Interviewer: A glutamate stands out among the hydrophobic side chains of this site, on a FlgN family protein from Desulfobulbaceae.

The target sequence is: MRHKIPANIFDLLEQEFTLSRELLVMLDREQQAIVNMDMRELVGLSRRKAEQIATLKEVDEQLRRSVEEFTGKPSENAVRLSDLAAMTDGEEKKTLEKQRRELVALRQDIAAKSVINYNFVEDTKRHLHDAISLITRAAGEEQTGYGKPGHQQRPGASRPSLISREV

The starting minibinder, 67 residues long, is: MSRRERRERREIVREAEEAAREVGGSGESEELIRRIAAALPTMSPEQARFLLRIAKTLLALIFYSAQ

This is the structural model for those sequences.
């Protein structure tokens, strides 16, 4: 029992790909901004990246609902492209399986670059905290006993896993 | 310390406060501003400018981490 997949699902998939590829470009620019200490660029990119992620989450939710409606199978937190592909055959099924693999690869690349940039920022923040401590201590602070380590690290910005759990 | 130097230091504090507001102030940002303000009177203008540059960089990274 095979069904013709609605065109809006493919339209939403194309939006997912476009937004994800744009996000990868933003992550590359973000890394360059951190390397170059271009903080105006970094702040602007950070705002645009947050907007892109919000849009991607909206598209991902629309896709999830459209796939769930078509397959009749629950998909609480994930787009189930494998369930969608199971309802078709031939060239359409092959296309969906290829698109699933490509989307997984894109999400993995986004996650990897996000972790790299996050770690780079956290390391840089640590070094700058240390530099401030040295400068302010040299300006007349006591050197009695051990100073506590600087500011406590906490997990930083959102990680790409918030865009999607599974395809 | 000259009148020009005092004015310059006040402007440095204002610039840091503006940068913190621009990136959406936090407890971490506020503490950084307080430490800068407390340290400035003991610094040369050159040291104060260097500290400001580092602080503005750190404020941007704090903002990035909060996104």
């Amino acid at each position: 029992m095979r069904h013709k997949i609605p065109a809006n699902i493919f339209d939403l998939l194309e939006q997912e790909f476009t937004l994800s590829r744009e996000l990868l470009v933003m992550l590359d620019r973000e890394q360059q901004a951190i390397v170059n200490m271009d903080m105006r660029e970094l702040v602007g990119l950070s705002r645009r990246k947050a907007e892109q992620i919000a849009t991607l989450k909206e598209v991902d939710e629309q896709l999830r609902r459209s796939v769930e409606e078509f397959t009749g199978k629950p998909s609480e937190n994930a787009v189930r492209l494998s369930d969608l592909a199971a309802m078709t055959d031939g060239e359409e099924k092959k296309t969906l399986e290829k698109q699933r693999r490509e989307l997984v690869a894109l999400r993995q690349d986004i996650a990897a670059k996000s972790v790299i940039n996050y770690n780079f920022v956290e390391d840089t923040k640590r070094h700058l905290h240390d530099a401030i401590s040295l400068i302010t201590r040299a300006a007349g602070e006591e050197q009695t006993g051990y100073g506590k380590p600087g500011h406590q690290q906490r997990p930083g910005a959102s990680r790409p896993s918030l865009i999607s759990r599974e395809v | 310390m000259s009148r020009r130097e005092r004015r310059e230091r006040r402007e440095i504090v204002r610039e840091a406060e503006e940068a913190a507001r621009e990136v959406g102030g936090s407890g971490e940002s506020e503490e950084l501003i307080r430490r800068i303000a407390a340290a400035l009177p003991t610094m040369s203008p050159e040291q104060a400018r260097f500290l400001l540059r580092i602080a503005k960089t750190l404020l941007a990274l704090i903002f990035y981490s909060a996104q």

How do they meet?

Designer: None of these binders has been made or assayed, so all structures and binding effects are predictions. That glutamate, the target's E30, hydrogen bonds to the binder's Y64. The binder's third helix supplies most of the interface, lying against target residues including M39, V121, L128 and I132. Each step is compared with the baseline, the best design so far.

Interviewer: What do E22Q, L32Y and T57Y do?

Designer: The calculation strongly disfavors them. In the binder's first helix, position 22 loses a backbone hydrogen bond with target R47. Both tyrosines gain hydrogen bonds, to the target's H129 and I34 backbone, but binder L61 and F63 lose some packing, which may outweigh the gains.

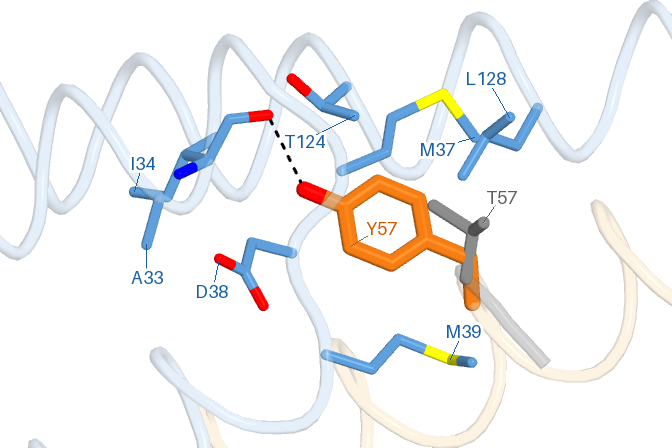
T57Y near target I34, M37, M39 and L128, with the old side chain gray, the new one orange and target residues blue. Only one of the repeated predictions is pictured each time, with dashes for its possible hydrogen bonds; the description keeps to bonds found in a majority of the models.

Interviewer: And R35F with F50Y?

Designer: The prediction is essentially unchanged, and the baseline stays. On the second helix, F35 rests against target I132, T136 and Y146, where arginine made little contact, while Y50 still meets target I135. Lost packing at binder A39 and M43 may cancel the benefit.

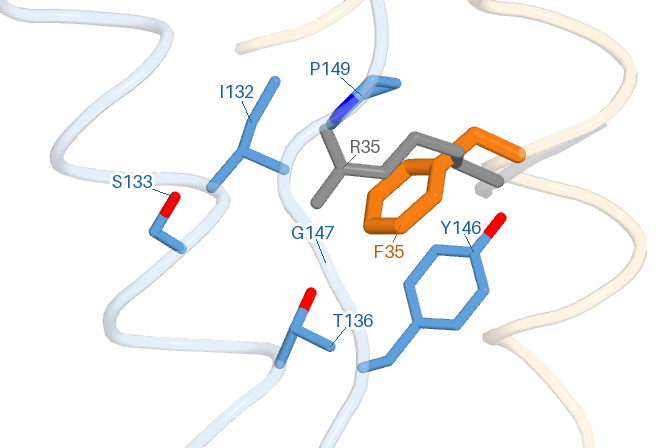
R35F beside target I132, T136 and Y146.

Interviewer: How about M43Q and L58A?

Designer: They are heavily disfavored. The binder's loop methionine lay against target I135, T136 and A139, and its third-helix leucine against target K125, L128 and H129. Polar glutamine and small alanine only graze the surface, so either loss could be responsible.

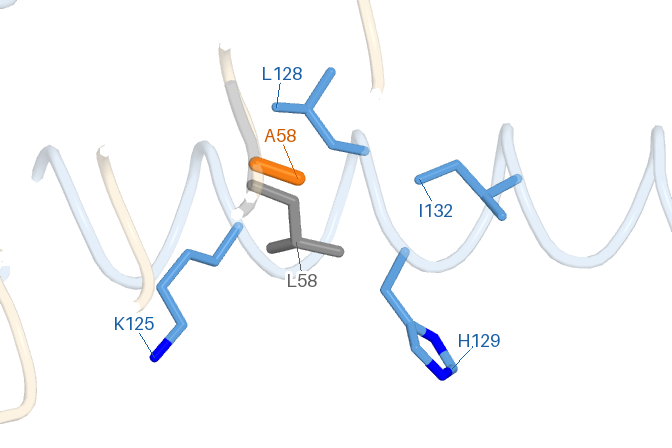
L58A facing target K125, L128, H129 and I132.

Interviewer: What comes of F50L, T57M and F63W?

Designer: This step is favored and becomes the baseline. All three third-helix positions keep their target partners: I135 for L50; M37, M39 and L128 for M57; and V43, S46 and R47 for W63. Methionine plausibly suits its greasy surroundings better than threonine, and tryptophan offers a broader ring, but their contributions cannot be separated.

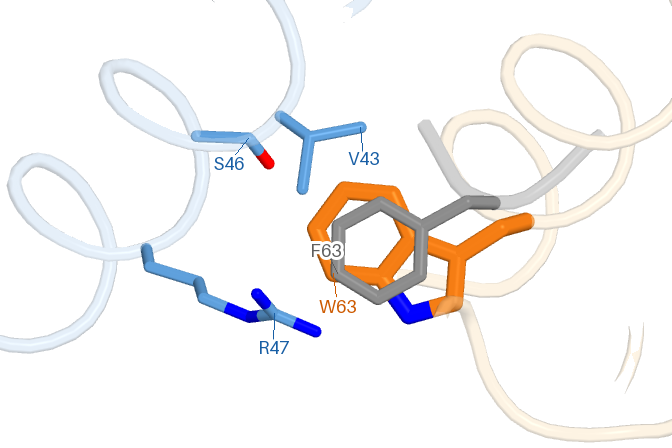
F63W against target V43, S46 and R47.

Interviewer: What about M43V, Q47L and I54D?

Designer: They come out about level and are not kept. Binder V43 makes less contact than methionine, and L47 gives up a hydrogen bond to target E142. The binder shifts, and D54, still against target L128 and I132, forms a salt bridge with target R165. That pairing may offset putting a charge on a hydrophobic patch.

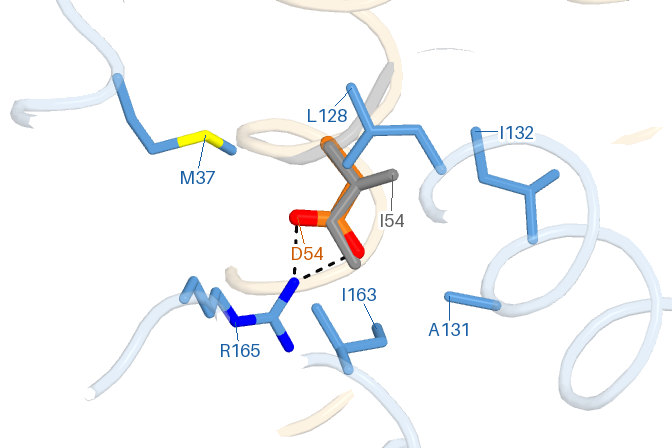
I54D near target L128, I132 and R165, with the old binder overlaid on the new pose.

Interviewer: And L32F with L61Y?

Designer: The calculation disfavors them sharply. Binder L61 was nestled among target M39, V121, T124 and K125, whereas L32 only brushed target I132. Tyrosine may be too bulky for that hollow, but the variant cannot be placed reliably, so its contacts are unknown.

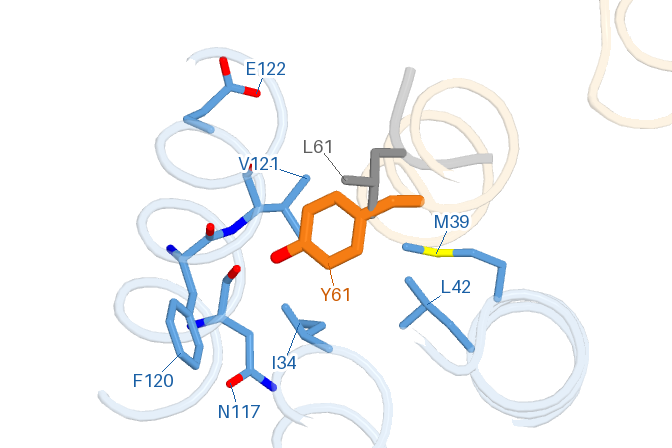
L61Y overlaid on the earlier pose, near target M39, L42 and V121.

Interviewer: How do R35A, M43V and A60V fare?

Designer: They are favored, and all three carry forward. On the third helix, V60 keeps alanine's contact with target M39 and also reaches the target's V43. Binder position 35 loses hydrogen bonds to target H129 and S133, and the loop loses packing, but binder I36 now meets target I132. Added hydrophobic contact may more than repay the losses.

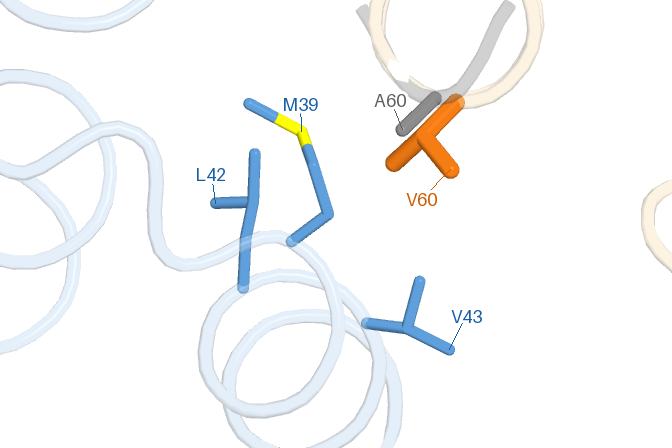
A60V beside target M39, L42 and V43.

Interviewer: What happens with L51A, I54L and V60A?

Designer: That combination is disfavored. Binder A51 scarcely reaches target I132 and I135, which leucine covered, and A60 lets go of the target's V43. Binder L54 adds target A131, apparently too little compensation.

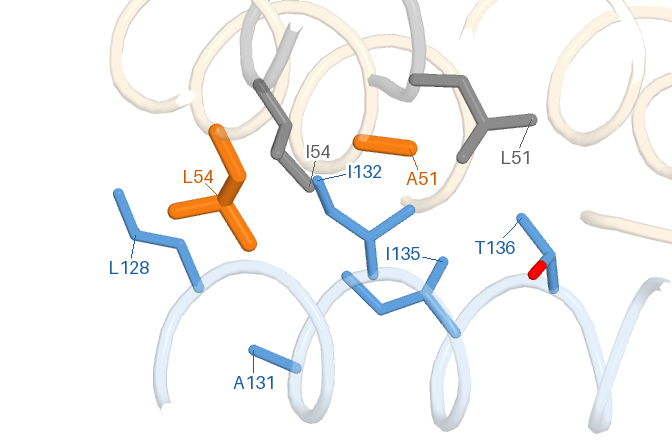
I54L and L51A near target L128, A131, I132 and I135.

Interviewer: And Q47R, L51Y and L61A?

Designer: These are disfavored by a wide margin. Binder A61 retains only target K125 from leucine's hollow, Y51 loses target I132, and R47 has no stable partner. The binder shifts, perhaps because the leucines helped seat it.

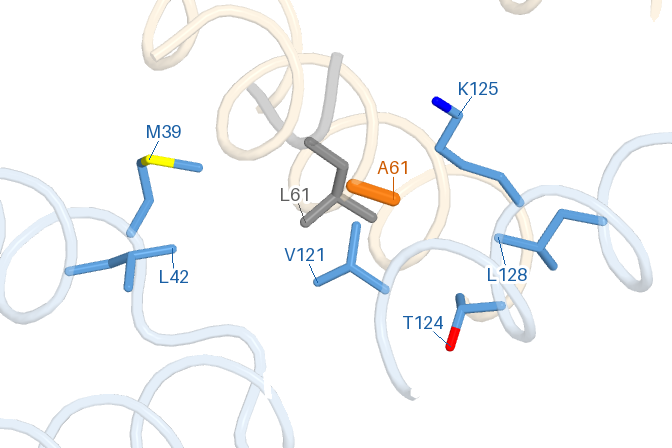
L61A among target M39, V121, T124 and K125.

Interviewer: What if Q47R comes with I54V and W63K?

Designer: The calculation disfavors the set. Binder V54 keeps target L128 and I132, but R47 only skims target I135, and K63 abandons the surface tryptophan covered. A flexible, charged chain is probably a poor substitute for that ring, especially near the target's R47.

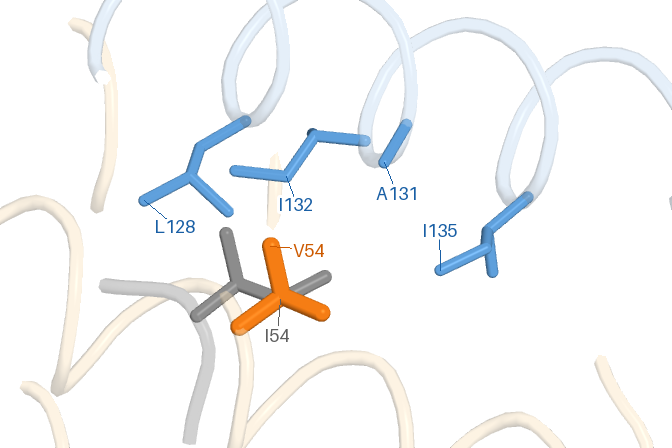
I54V against target L128 and I132.

Interviewer: How about Q47F, L50K and M57H?

Designer: They are disfavored. Binder positions 47 and 50 still touch target I135, but H57 loses target L128 while keeping M37 and M39. Histidine and lysine both bring polarity to hydrophobic surface, a possible cost.

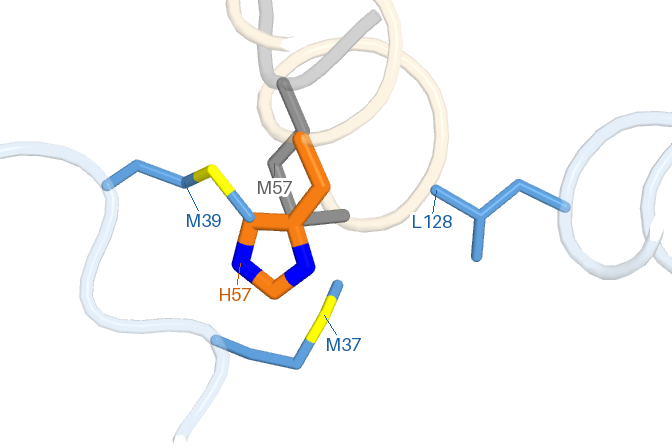
M57H beside target M37, M39 and L128.

Interviewer: What do E22F, E28D and L51F do?

Designer: They are strongly disfavored. On the second helix, the shorter D28 loses glutamate's salt bridge to target K125. Binder F51 keeps target I132 but loses I135. A backbone hydrogen bond between F22 and target R47 does not appear to compensate.

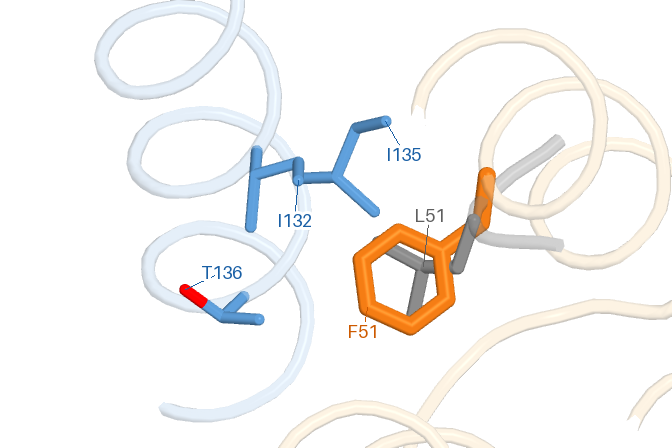
L51F near target I132, I135 and T136.

Interviewer: And I62Y with Y64H?

Designer: The calculation has no clear preference, so the baseline stands. Binder H64 preserves the hydrogen bond to target E30 but loses one to K49, along with much of tyrosine's packing. Binder Y62 settles against target K125 and hydrogen bonds to H129, possibly balancing this.

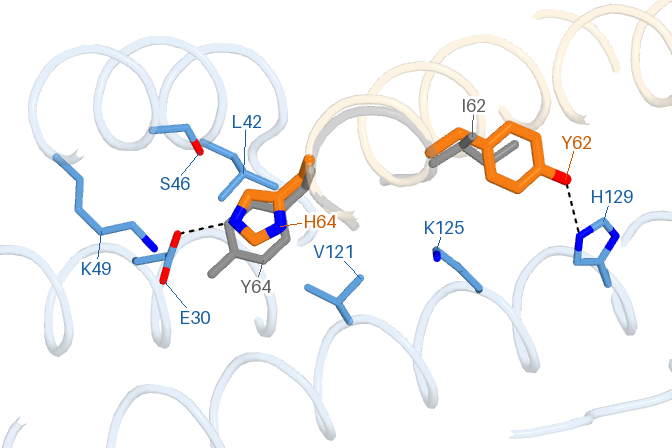
Y64H and I62Y with target E30, L42, K125 and H129.

Interviewer: What about the binder's V43P and L58Y?

Designer: The pair is heavily disfavored. Proline removes the valine's faint loop contacts, while Y58 keeps leucine's partners and adds target I132. Binder I36 and Q47 lose packing, but the contacts do not clearly explain so large a drop.

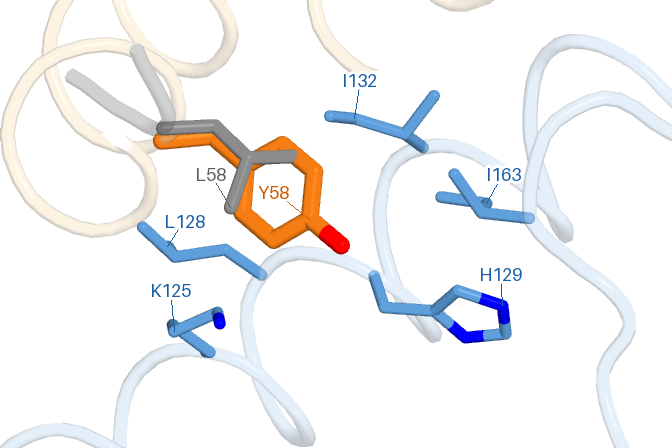
L58Y facing target K125, L128, H129 and I132.

Interviewer: How do E28R, Q47A and L61K turn out?

Designer: Strongly disfavored, with no trustworthy placement of the binder. Binder E28 had paired with target K125, and L61 lay against that same lysine. Positive charges at both positions could repel it, and burying lysine is generally costly, though this is inference.

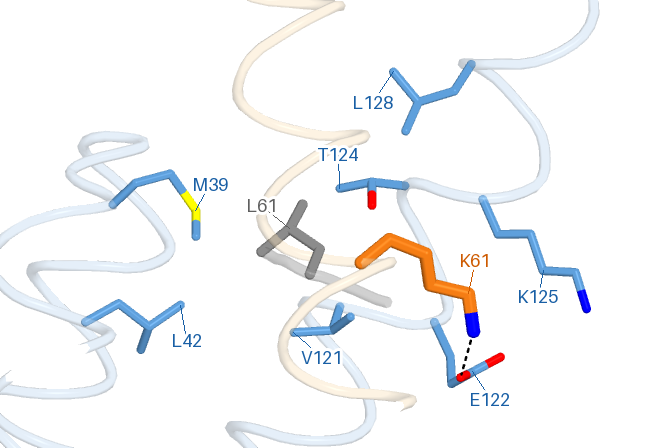
L61K overlaid on the earlier pose, near target M39, V121 and K125.

Interviewer: And A16L with S65E?

Designer: The calculation favors them, and both join the baseline. Near the end of the third helix, serine hydrogen bonded to target E122 and K125. Glutamate lies along target Y118, V121, E122 and K125 and forms a salt bridge with the lysine, which may outweigh the like charge of E122. Binder position 16, in the first helix, has no lasting target contact either way, but leucine could help indirectly.

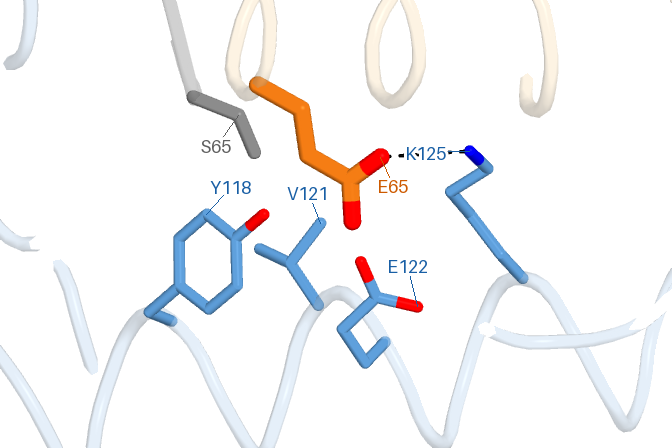
S65E beside target Y118, V121, E122 and K125.

Interviewer: What comes of E31R, L61M and Q67E?

Designer: They are sharply disfavored. Binder M61 trades target M39 for L128, R31 leaves target H151, and the terminal E67 loses glutamine's hydrogen bond to target S46. Any of these could contribute.

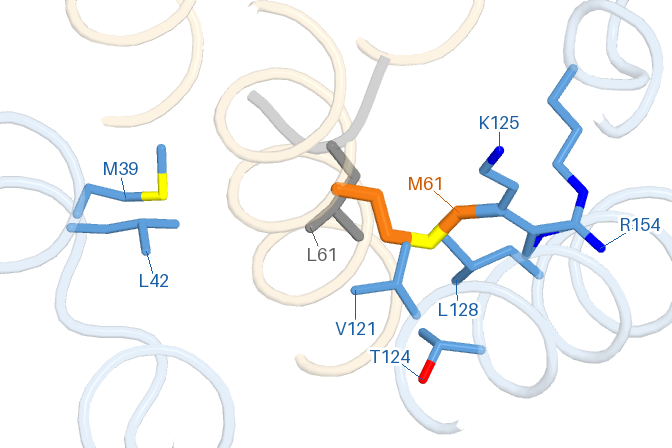
L61M among target M39, V121, T124, K125 and L128.

Interviewer: And L32T, W63F and Y64K?

Designer: The calculation disfavors them greatly. Binder position 32 remains peripheral, and F63 only grazes the patch tryptophan covered. Binder K64 forms a salt bridge with target E30 but sits near the target's positive K49. The new charge pair seemingly cannot make up for reduced aromatic packing.

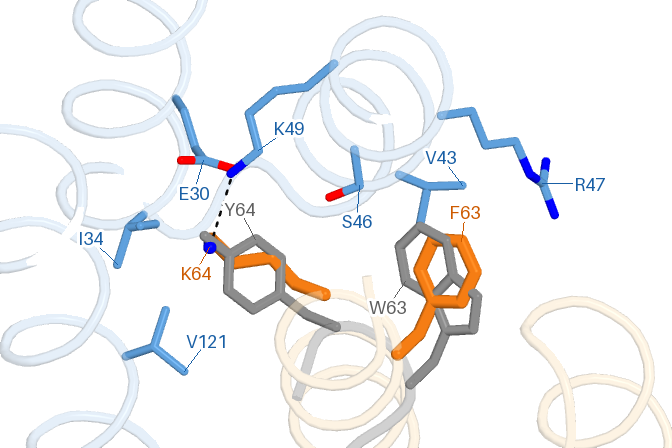
Y64K and W63F near target E30, V43, S46, R47 and K49.

Interviewer: Which design comes out best overall?

Designer: The one carrying A16L, R35A, M43V, F50L, T57M, A60V, F63W and S65E. It is strongly favored over the start, and its interface is confidently predicted.

Its sequence is: MSRRERRERREIVRELEEAAREVGGSGESEELIRAIAAALPTVSPEQARLLLRIAKMLLVLIWYEAQ

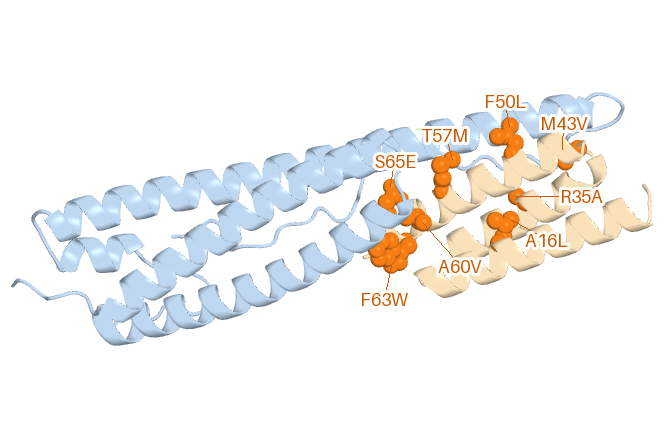
The final complex, with the target pale blue, the binder pale orange and side chains that differ from the start as orange spheres.

Interviewer: What does this target want from a binder?

Designer: The replacements came in groups, so single-position lessons are inferences. The predictions favor a hydrophobic third helix with leucines at 51, 58 and 61, facing the target helix that runs from V121 to I135. Every step that changed one of them was disfavored, whether the new side chain was smaller, aromatic, charged or methionine.

Around the target's M39 and V43, they favor methionine at binder position 57, valine at 60 and tryptophan at 63. Position 64 suits a ring that can hydrogen bond to target E30, and glutamates at 28 and 65 can both reach target K125.

The predictions argue against polar rings at 57, lysine at 63 or 64, and positive charges beside target K125. Here an extra hydrogen bond or salt bridge is no guarantee of better predicted binding when it costs hydrophobic fit.